Scientist: The target is a YebG family protein from Gammaproteobacteria. The site is an exposed strand with a loop and helices beside it, and the binder is an antibody Fv.

Target sequence: MAVEVQYRVVRNGIEKMTFTNKKEADAYDRLLDLAEHIETVLEQAPVSLNEQDREALALFLAQHQAELSGPKKTPARKAAKTAPEAAKAVA

Starting Fv: VH: QVQLVQSGAEVKKPGASVKVSCKASGYYFGVYNINWVRQAPGQGLEWMGDIHPVIDHAQYDKKFQGRVTMTRDTSISTAYMELSRLRSDDTAVYYCARDNRLSPRAGGFDVWGQGTTVTVSS VL: DIQMTQSPSFLSASVGDRVTITCRASQGIKNLLAWYQQKPEKAPKRLIYAGSNLDSGVPSRFSGSGSGTEFTLTISSLQPEDFATYYCQQHYTTQITFGQGTKLEIK

Computed backbone of the complex, before any changes:
């Protein structure tokens, strides 16, 4: 019988998935970490989400993280300089 | 409406393979694992394995290791289960079911397909 | 693998009766157990998850209790539509296992 190695990803005592490749397990673990973080942020969202929808949205956003980090960086649209605003509204 | 809709009934001879499809709708396919469960006539439920649709990672019950392959096509929100080297005792109804993967308490299988009857006979 | 053993395998009862089905795990699974109802020629339907949480749309006459290795599904007042086979399932490990089932007949 050959030796078999498995990597288990666990959350709150529940096994989520097992892998035979450590890099895949670590990548999945990081995905779940990100999804859990996004879920806590979504608790503050200005829309009403039930728990299941919040969890699903969090994982969706985690899975699409690269798209959220944005396309390319080129346009230097300096948002910092647009703050001229409130002062003008007073005039 | 959340649904899992499976392909139609199959009749196969011993030694052949069968591939059953499970098309998801009404939710984001990448959020839930798809499990495959079979039930021989008059028998209980037997878990075969599952697949994570985004990371394309499957795990199988030891009984089926080496004969089953679970795959998916995210572009059409469809999971597949292929069982090879069929025997007469593989005659069963094959179900797909999703698990609530994101729940901290993991809840088992909340949505099931309608089942696909596979009959293996000489 | 975690073995799940249900008892009884077969149960006959009358409308209005209180029915209890038990499920025993071969090792501790915390509260990570689900209960399913399956009617003839239909897919299973989840009733209870995480030991005691009622699924949406499931009548309140159904309840689940237990933790560790011993779990109970109770139907407080049996109705004619409750005639079915019931399965428990542990979701503590990624190697999912079901109990062998309990067939409930209405007298």
């Amino acid at each position: 019988m050959a030796v078999e190695v498995q990597y288990r990803v666990v959350r709150n005592g529940i096994e989520k998935m097992t892998f035979t490749n450590k890099k895949e397990a670590d990548a999945y673990d990081r995905l779940l970490d990100l999804a859990e973080h996004i879920e806590t942020v979504l608790e503050q969202a200005p829309v009403s989400l039930n728990e299941q929808d919040r969890e699903a949205l969090a994982l969706f956003l985690a899975q699409h993280q690269a798209e959220l980090s944005g396309p390319k960086k080129t346009p230097a649209r300096k948002a910092a300089k647009t703050a001229p605003e409130a002062a003008k509204a007073v005039a | 409406q959340v649904q899992l809709v499976q392909s139609g009934a199959e009749v196969k001879k011993p030694g052949a393979s069968v591939k059953v499809s499970c098309k998801a709708s009404g939710y984001y396919f990448g959020v839930y694992n798809i499990n495959w469960v079979r039930q021989a006539p008059g028998q209980g439920l037997e878990w075969m394995g599952d697949i994570h649709p985004v990371i394309d990672h499957a795990q199988y019950d030891k009984k089926f290791q080496g004969r089953v392959t679970m795959t998916r096509d995210t572009s059409i929100s469809t999971a597949y289960m292929e069982l090879s080297r069929l025997r007469s005792d593989d005659t069963a109804v094959y179900y797909c079911a999703r698990d609530n993967r994101l729940s901290p308490r993991a809840g088992g299988f909340d949505v099931w397909g309608q089942g696909t009857t596979v009959t293996v006979s000489s | 693998d975690i073995q799940m053993t249900q008892s009884p395998s077969f149960l006959s009862a009358s409308v209005g009766d209180r029915v209890t089905i038990t499920c025993r795990a071969s090792q501790g699974i915390k509260n990570l157990l689900a209960w399913y109802q399956q009617k003839p020629e239909k897919a299973p339907k989840r009733l209870i998850y995480a030991g005691s949480n009622l699924d949406s749309g499931v009548p309140s006459r159904f309840s689940g209790s237990g933790s560790g290795t011993e779990f109970t599904l109770t139907i407080s007042s049996l109705q004619p539509e409750d005639f079915a086979t019931y399965y428990c399932q542990q979701h503590y490990t990624t190697q999912i296992t079901f109990g062998q089932g309990t067939k409930l007949e209405i007298k």

How should I read the variants?

Colleague: All structures and binding outcomes here are computed predictions, and none has been measured. H: and L: mark the antibody's heavy and light chains, each numbered sequentially, and residues without a prefix are the target's. Each variant is compared with the template, the best design so far.

Scientist: What do H:A106->D in CDR-H3 and L:T94->V in CDR-L3 do?

Colleague: The variant scores about level with the template, so neither is kept. The aspartate makes a salt bridge to K16, where alanine has no steady partner. Valine keeps the backbone hydrogen bond to E15 but loses threonine's side-chain bond to it and the contact with K16. Gains and losses may cancel.

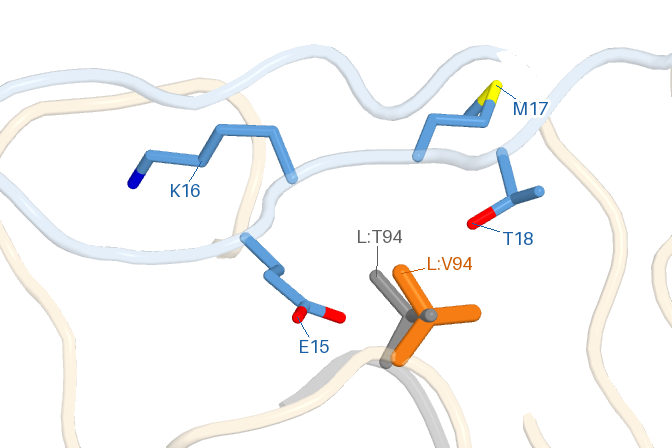
L:T94->V is shown with the old side chain in gray, the new one in orange, and target E15, K16, M17 and T18 in blue. Throughout, dashed lines are the polar contacts of just the one model drawn; some don't hold up in repeat predictions, and the text doesn't count them.

Scientist: And H:H52->V in CDR-H2 with H:P104->R in CDR-H3?

Colleague: The modelled interaction gets stronger, and this becomes the template. Valine rests against M17 and Y28, as histidine does. Proline only grazes the target, whereas arginine forms salt bridges with E39 and E43 and a backbone hydrogen bond with E55. A positive charge plausibly suits this acidic patch, though neither substitution is isolated.

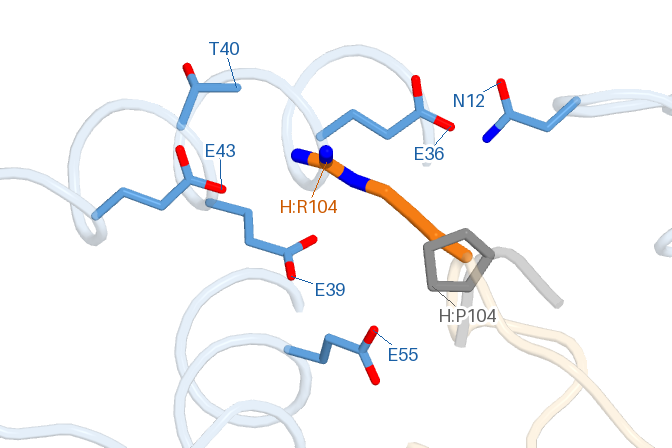
H:P104->R is shown with target residues including E39, E43 and E55.

Scientist: How about H:V52->L and H:H57->N, both in CDR-H2, plus H:A106->D?

Colleague: That scores below the template. The pose shifts, leucine lacks valine's contact with M17, and H:I55 leaves Y28. Asparagine preserves histidine's contacts, and this time the aspartate finds no steady partner. Looser hydrophobic packing may be the cost.

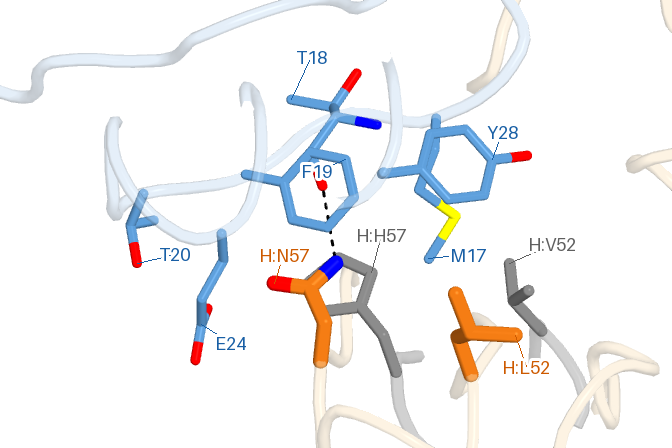
H:H57->N and H:V52->L appear with target M17, T18, F19 and Y28.

Scientist: What about H:V54->N in CDR-H2, with H:H57->I and H:A106->F?

Colleague: The combination is predicted to be harmful. Asparagine adds a hydrogen bond to Q63 but gives up valine's contact with L31. Isoleucine still meets F19, yet loses M17 and, having no polar side-chain atoms, the bond to the T18 backbone. Phenylalanine makes no lasting contact. A poorer hold on the strand is one possible cause.

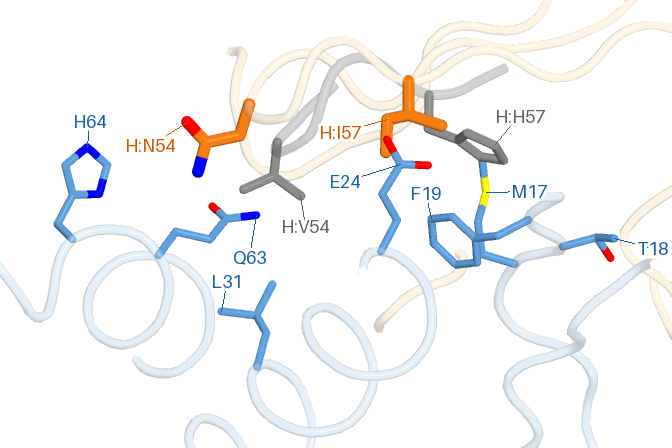
H:H57->I and H:V54->N are drawn with target M17, T18, F19, L31 and Q63.

Scientist: What does H:V31->L in CDR-H1 do alone?

Colleague: The predicted interaction hardly changes, and valine stays. Valine touches A56 and L59, while leucine touches E55 and A56, so the larger side chain seems merely to trade partners along the helix.

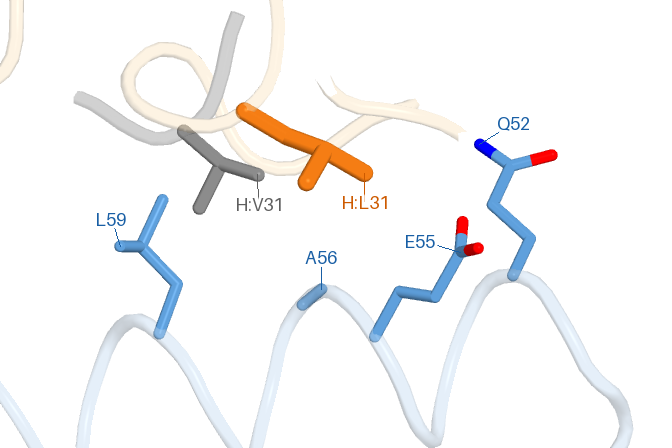
H:V31->L is shown beside target Q52, E55, A56 and L59.

Scientist: And H:G30->V in CDR-H1 with H:R104->K?

Colleague: They are predicted to be harmless, but bring no gain and are not kept. Either residue at H:30 only brushes the target. Lysine retains the charge but loses the salt bridges to E39 and E43 and the backbone bond to E55. The contacts don't explain the level result, which cautions against treating those bridges as essential.

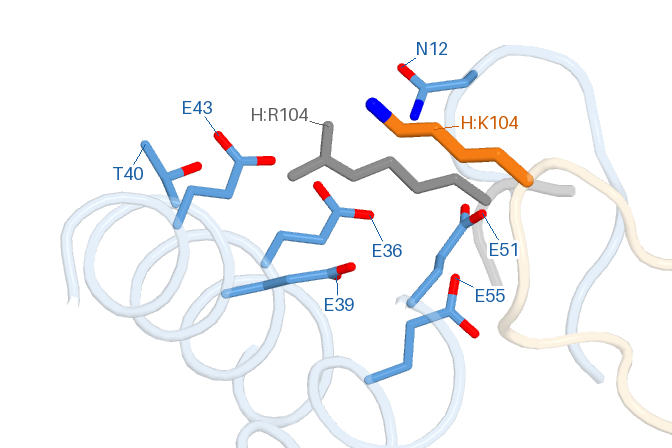
H:R104->K appears with target residues including E39, E43 and E55.

Scientist: What happens with H:H57->N, H:R104->T and its CDR-H3 neighbour H:R105->H?

Colleague: The variant scores below the template, and its placement is too uncertain to read contacts from. In the template, the two arginines pair with E39, E43 and E51. Removing both charges may suit that acidic surface poorly, but the change at H:57 could also contribute.

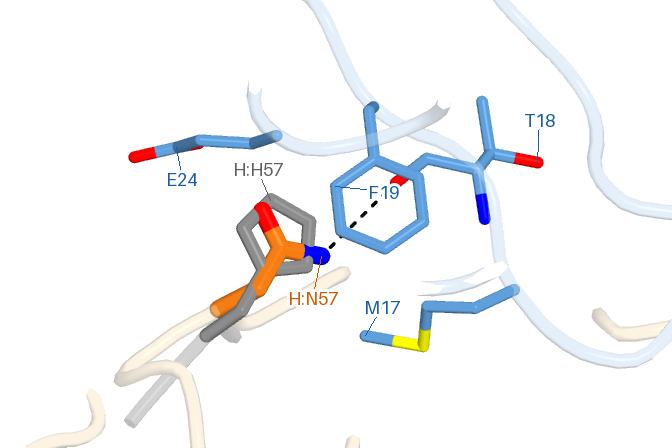
H:H57->N is drawn with target M17, T18, F19 and E24.

Scientist: How does H:V52->L fare with L:L32->A in CDR-L1?

Colleague: It scores about the same, so the template stands. Here leucine keeps both M17 and Y28, and alanine still reaches I14. L:Y92 gains contacts with G13 and I14, and L:K30 bonds to the N12 backbone, perhaps making up for the smaller side chain.

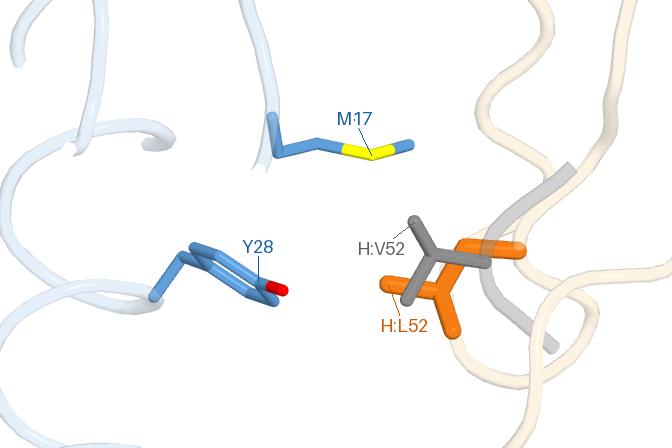
H:V52->L is shown with target M17 and Y28.

Scientist: What about H:V52->Y, H:R105->Y and L:T94->V?

Colleague: Together they are predicted to be helpful, and all three enter the template. The pose shifts. H:Y52 keeps M17 and exchanges contact with Y28 for a hydrogen bond to the K16 backbone. H:Y105 replaces the E51 salt bridge with a hydrogen bond and lies along E51, Q52 and E55. L:V94 loses threonine's bond to T18, while H:Q59 gains bonds to that residue. Tyrosine's broad ring and polar tip may suit both spots, but the credit belongs to the set.

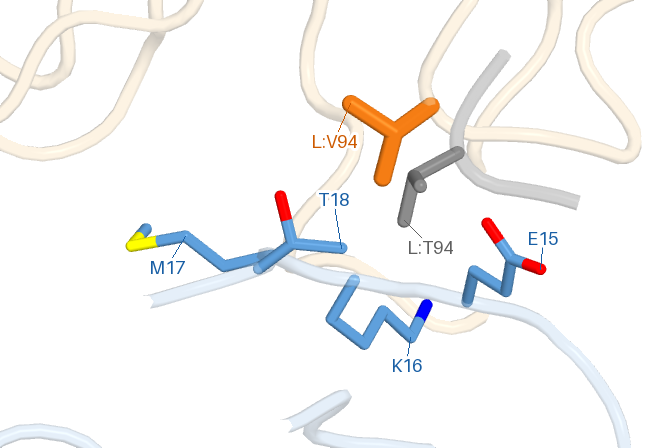
L:T94->V appears beside target E15, K16, M17 and T18.

Scientist: What does H:V31->L do in this template?

Colleague: It scores above the template and is carried forward. In the shifted pose, valine only skims A56 and L59, whereas leucine settles against L59 and F60. Its extra reach probably closes a hydrophobic gap, which would explain why the same substitution makes no difference in the earlier pose.

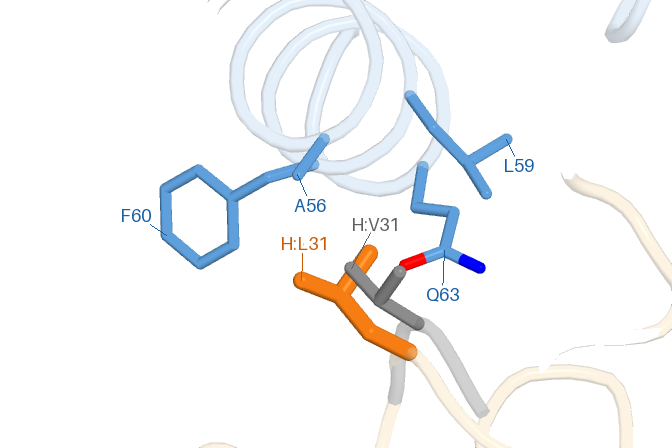
H:V31->L is drawn with target A56, L59, F60 and Q63.

Scientist: And H:I55->L in CDR-H2, H:R101->P in CDR-H3 and L:L32->R?

Colleague: The modelled interaction gets much weaker. The pose moves, and leucine holds Y28 but loses isoleucine's contacts with M17 and F19. Proline keeps the backbone bond to K16 but cannot replace arginine's bond to the E15 backbone, and H:S103 loses its own bond to K16. L:R32 still touches I14. The damage seems to centre on the strand, though no single substitution can be blamed.

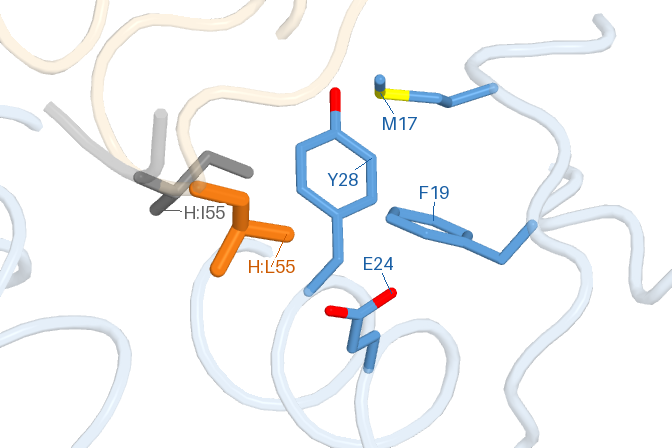
H:I55->L is shown with target M17, F19, E24 and Y28.

Scientist: What does H:V54->D do alone?

Colleague: It is predicted to be helpful and joins the template. Valine simply rests against Q63, while aspartate keeps that contact and adds a hydrogen bond. A carboxylate accepts bonds well from glutamine's amide, which may explain the gain. Asparagine also bonds to Q63 in an earlier, lower-scoring variant, but its companion substitutions may mask any benefit.

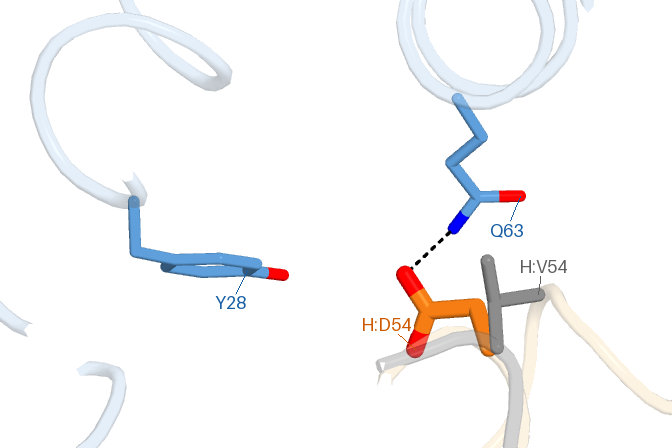
H:V54->D appears with target Y28 and Q63.

Scientist: How about H:H57->N with H:G108->S in CDR-H3 and L:K30->Q in CDR-L1?

Colleague: That scores far below the template. Asparagine keeps F19 and the T18 backbone bond but loses M17. Nearby, H:D54 lets go of Q63, and H:Y52 bonds to Q63 instead of the K16 backbone. Serine, like glycine, has no steady contact, and glutamine preserves the bond to the N12 backbone. This suggests a disturbed CDR-H2, whichever substitution triggers it.

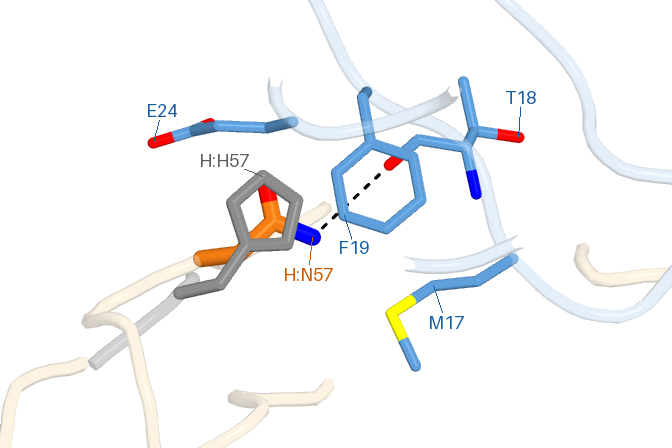
H:H57->N is shown beside target M17, T18, F19 and E24.

Scientist: What comes of H:D54->Q and H:R101->Q?

Colleague: The pair is predicted to be very harmful. H:Q54 touches Q63 without a hydrogen bond, and H:Q101 keeps the backbone bond to K16 but loses the bond to E15. H:Y52 again switches from K16 to Q63, and H:I55 leaves M17 and Y28. Polarity alone seems insufficient here, so length and charge probably matter.

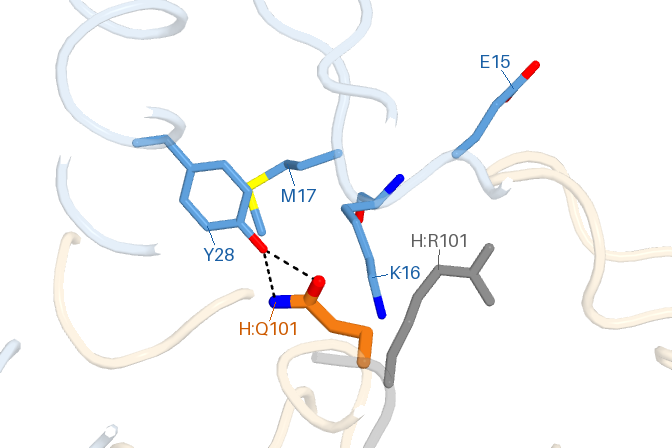
H:R101->Q is drawn with target E15, K16, M17 and Y28.

Scientist: And H:G30->E with H:R101->E?

Colleague: The modelled interaction becomes far weaker. H:E30 keeps glycine's backbone bond to Q63. H:E101 gains a hydrogen bond to Y28 and contact with Y28 and L59, but the E15 bond goes, as does the bond from H:S103 to K16. The new contacts apparently cannot replace those on the strand, and added negative charge may be unwelcome at a site rich in glutamate.

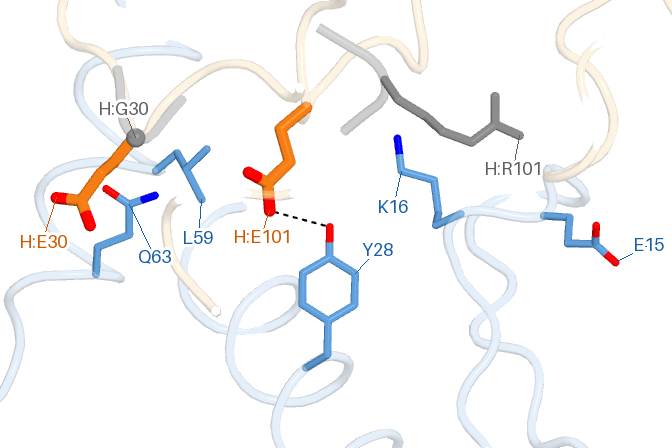
H:R101->E and H:G30->E appear with target E15, K16, Y28, L59 and Q63.

Scientist: What does H:A106->D do by itself?

Colleague: It scores level with the template and is not kept. Neither side chain engages the target steadily, and the K16 salt bridge from the first variant does not return.

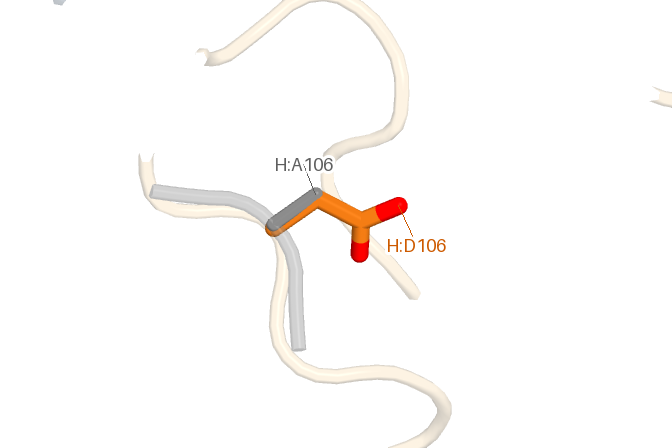
H:A106->D is shown with no target residue near enough to draw.

Scientist: And L:K30->Q by itself?

Colleague: It is predicted to be harmless but no improvement, so lysine stays. Glutamine loses the bond to the N12 backbone and only brushes N12 and I14, suggesting that this bond contributes little.

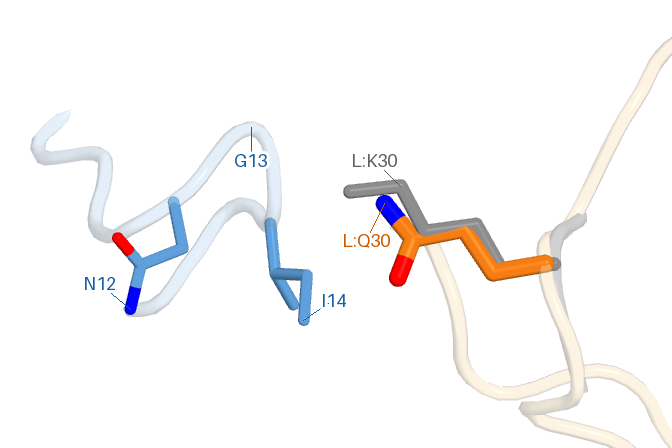
L:K30->Q is drawn with target N12, G13 and I14.

Scientist: Which design comes out best overall?

Colleague: The one carrying H:V31->L, H:H52->Y, H:V54->D, H:P104->R, H:R105->Y and L:T94->V. It scores far above the start, and its interface is predicted with confidence.

Final Fv: VH: QVQLVQSGAEVKKPGASVKVSCKASGYYFGLYNINWVRQAPGQGLEWMGDIYPDIDHAQYDKKFQGRVTMTRDTSISTAYMELSRLRSDDTAVYYCARDNRLSRYAGGFDVWGQGTTVTVSS VL: DIQMTQSPSFLSASVGDRVTITCRASQGIKNLLAWYQQKPEKAPKRLIYAGSNLDSGVPSRFSGSGSGTEFTLTISSLQPEDFATYYCQQHYTVQITFGQGTKLEIK

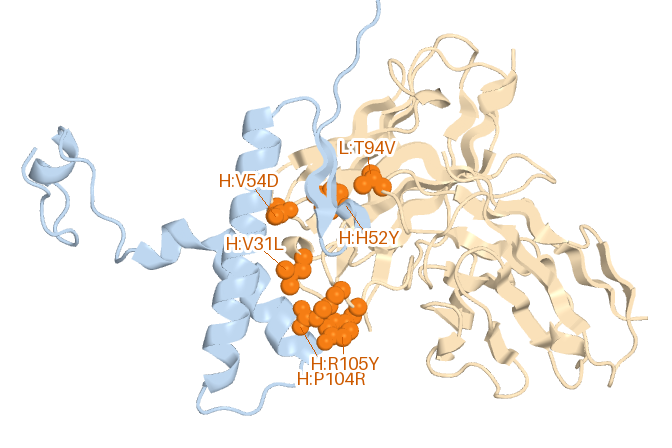
The whole final complex is shown with the target in pale blue, the binder in pale orange and the side chains that differ from the start as orange spheres.

Scientist: So what does this target want from a binder?

Colleague: The predictions favor hydrogen bonds along the strand from E15 to T18, backed by packing against M17, F19 and Y28. Arginine at H:101, tyrosine at H:52 and histidine at H:57 bond to the strand's backbone, supported by H:Q59 and the backbones of H:S103 and L:V94, while isoleucine at H:55 covers the hydrophobic patch.

On the helices, they favor leucine at H:31 against L59 and F60, and aspartate at H:54 beside Q63. These are the only gains isolated by single substitutions. Arginine at H:104 and tyrosine at H:105 fit the acidic surface of E39, E51 and E55, though lysine at H:104 appears tolerated.

The predictions argue against replacing H:R101 or H:H57, since every variant that does so scores lower, albeit always alongside other substitutions. Changes tried at H:106 and L:30 offer little. Above all, avoid gaining a contact elsewhere at the expense of the bonds and packing along the strand.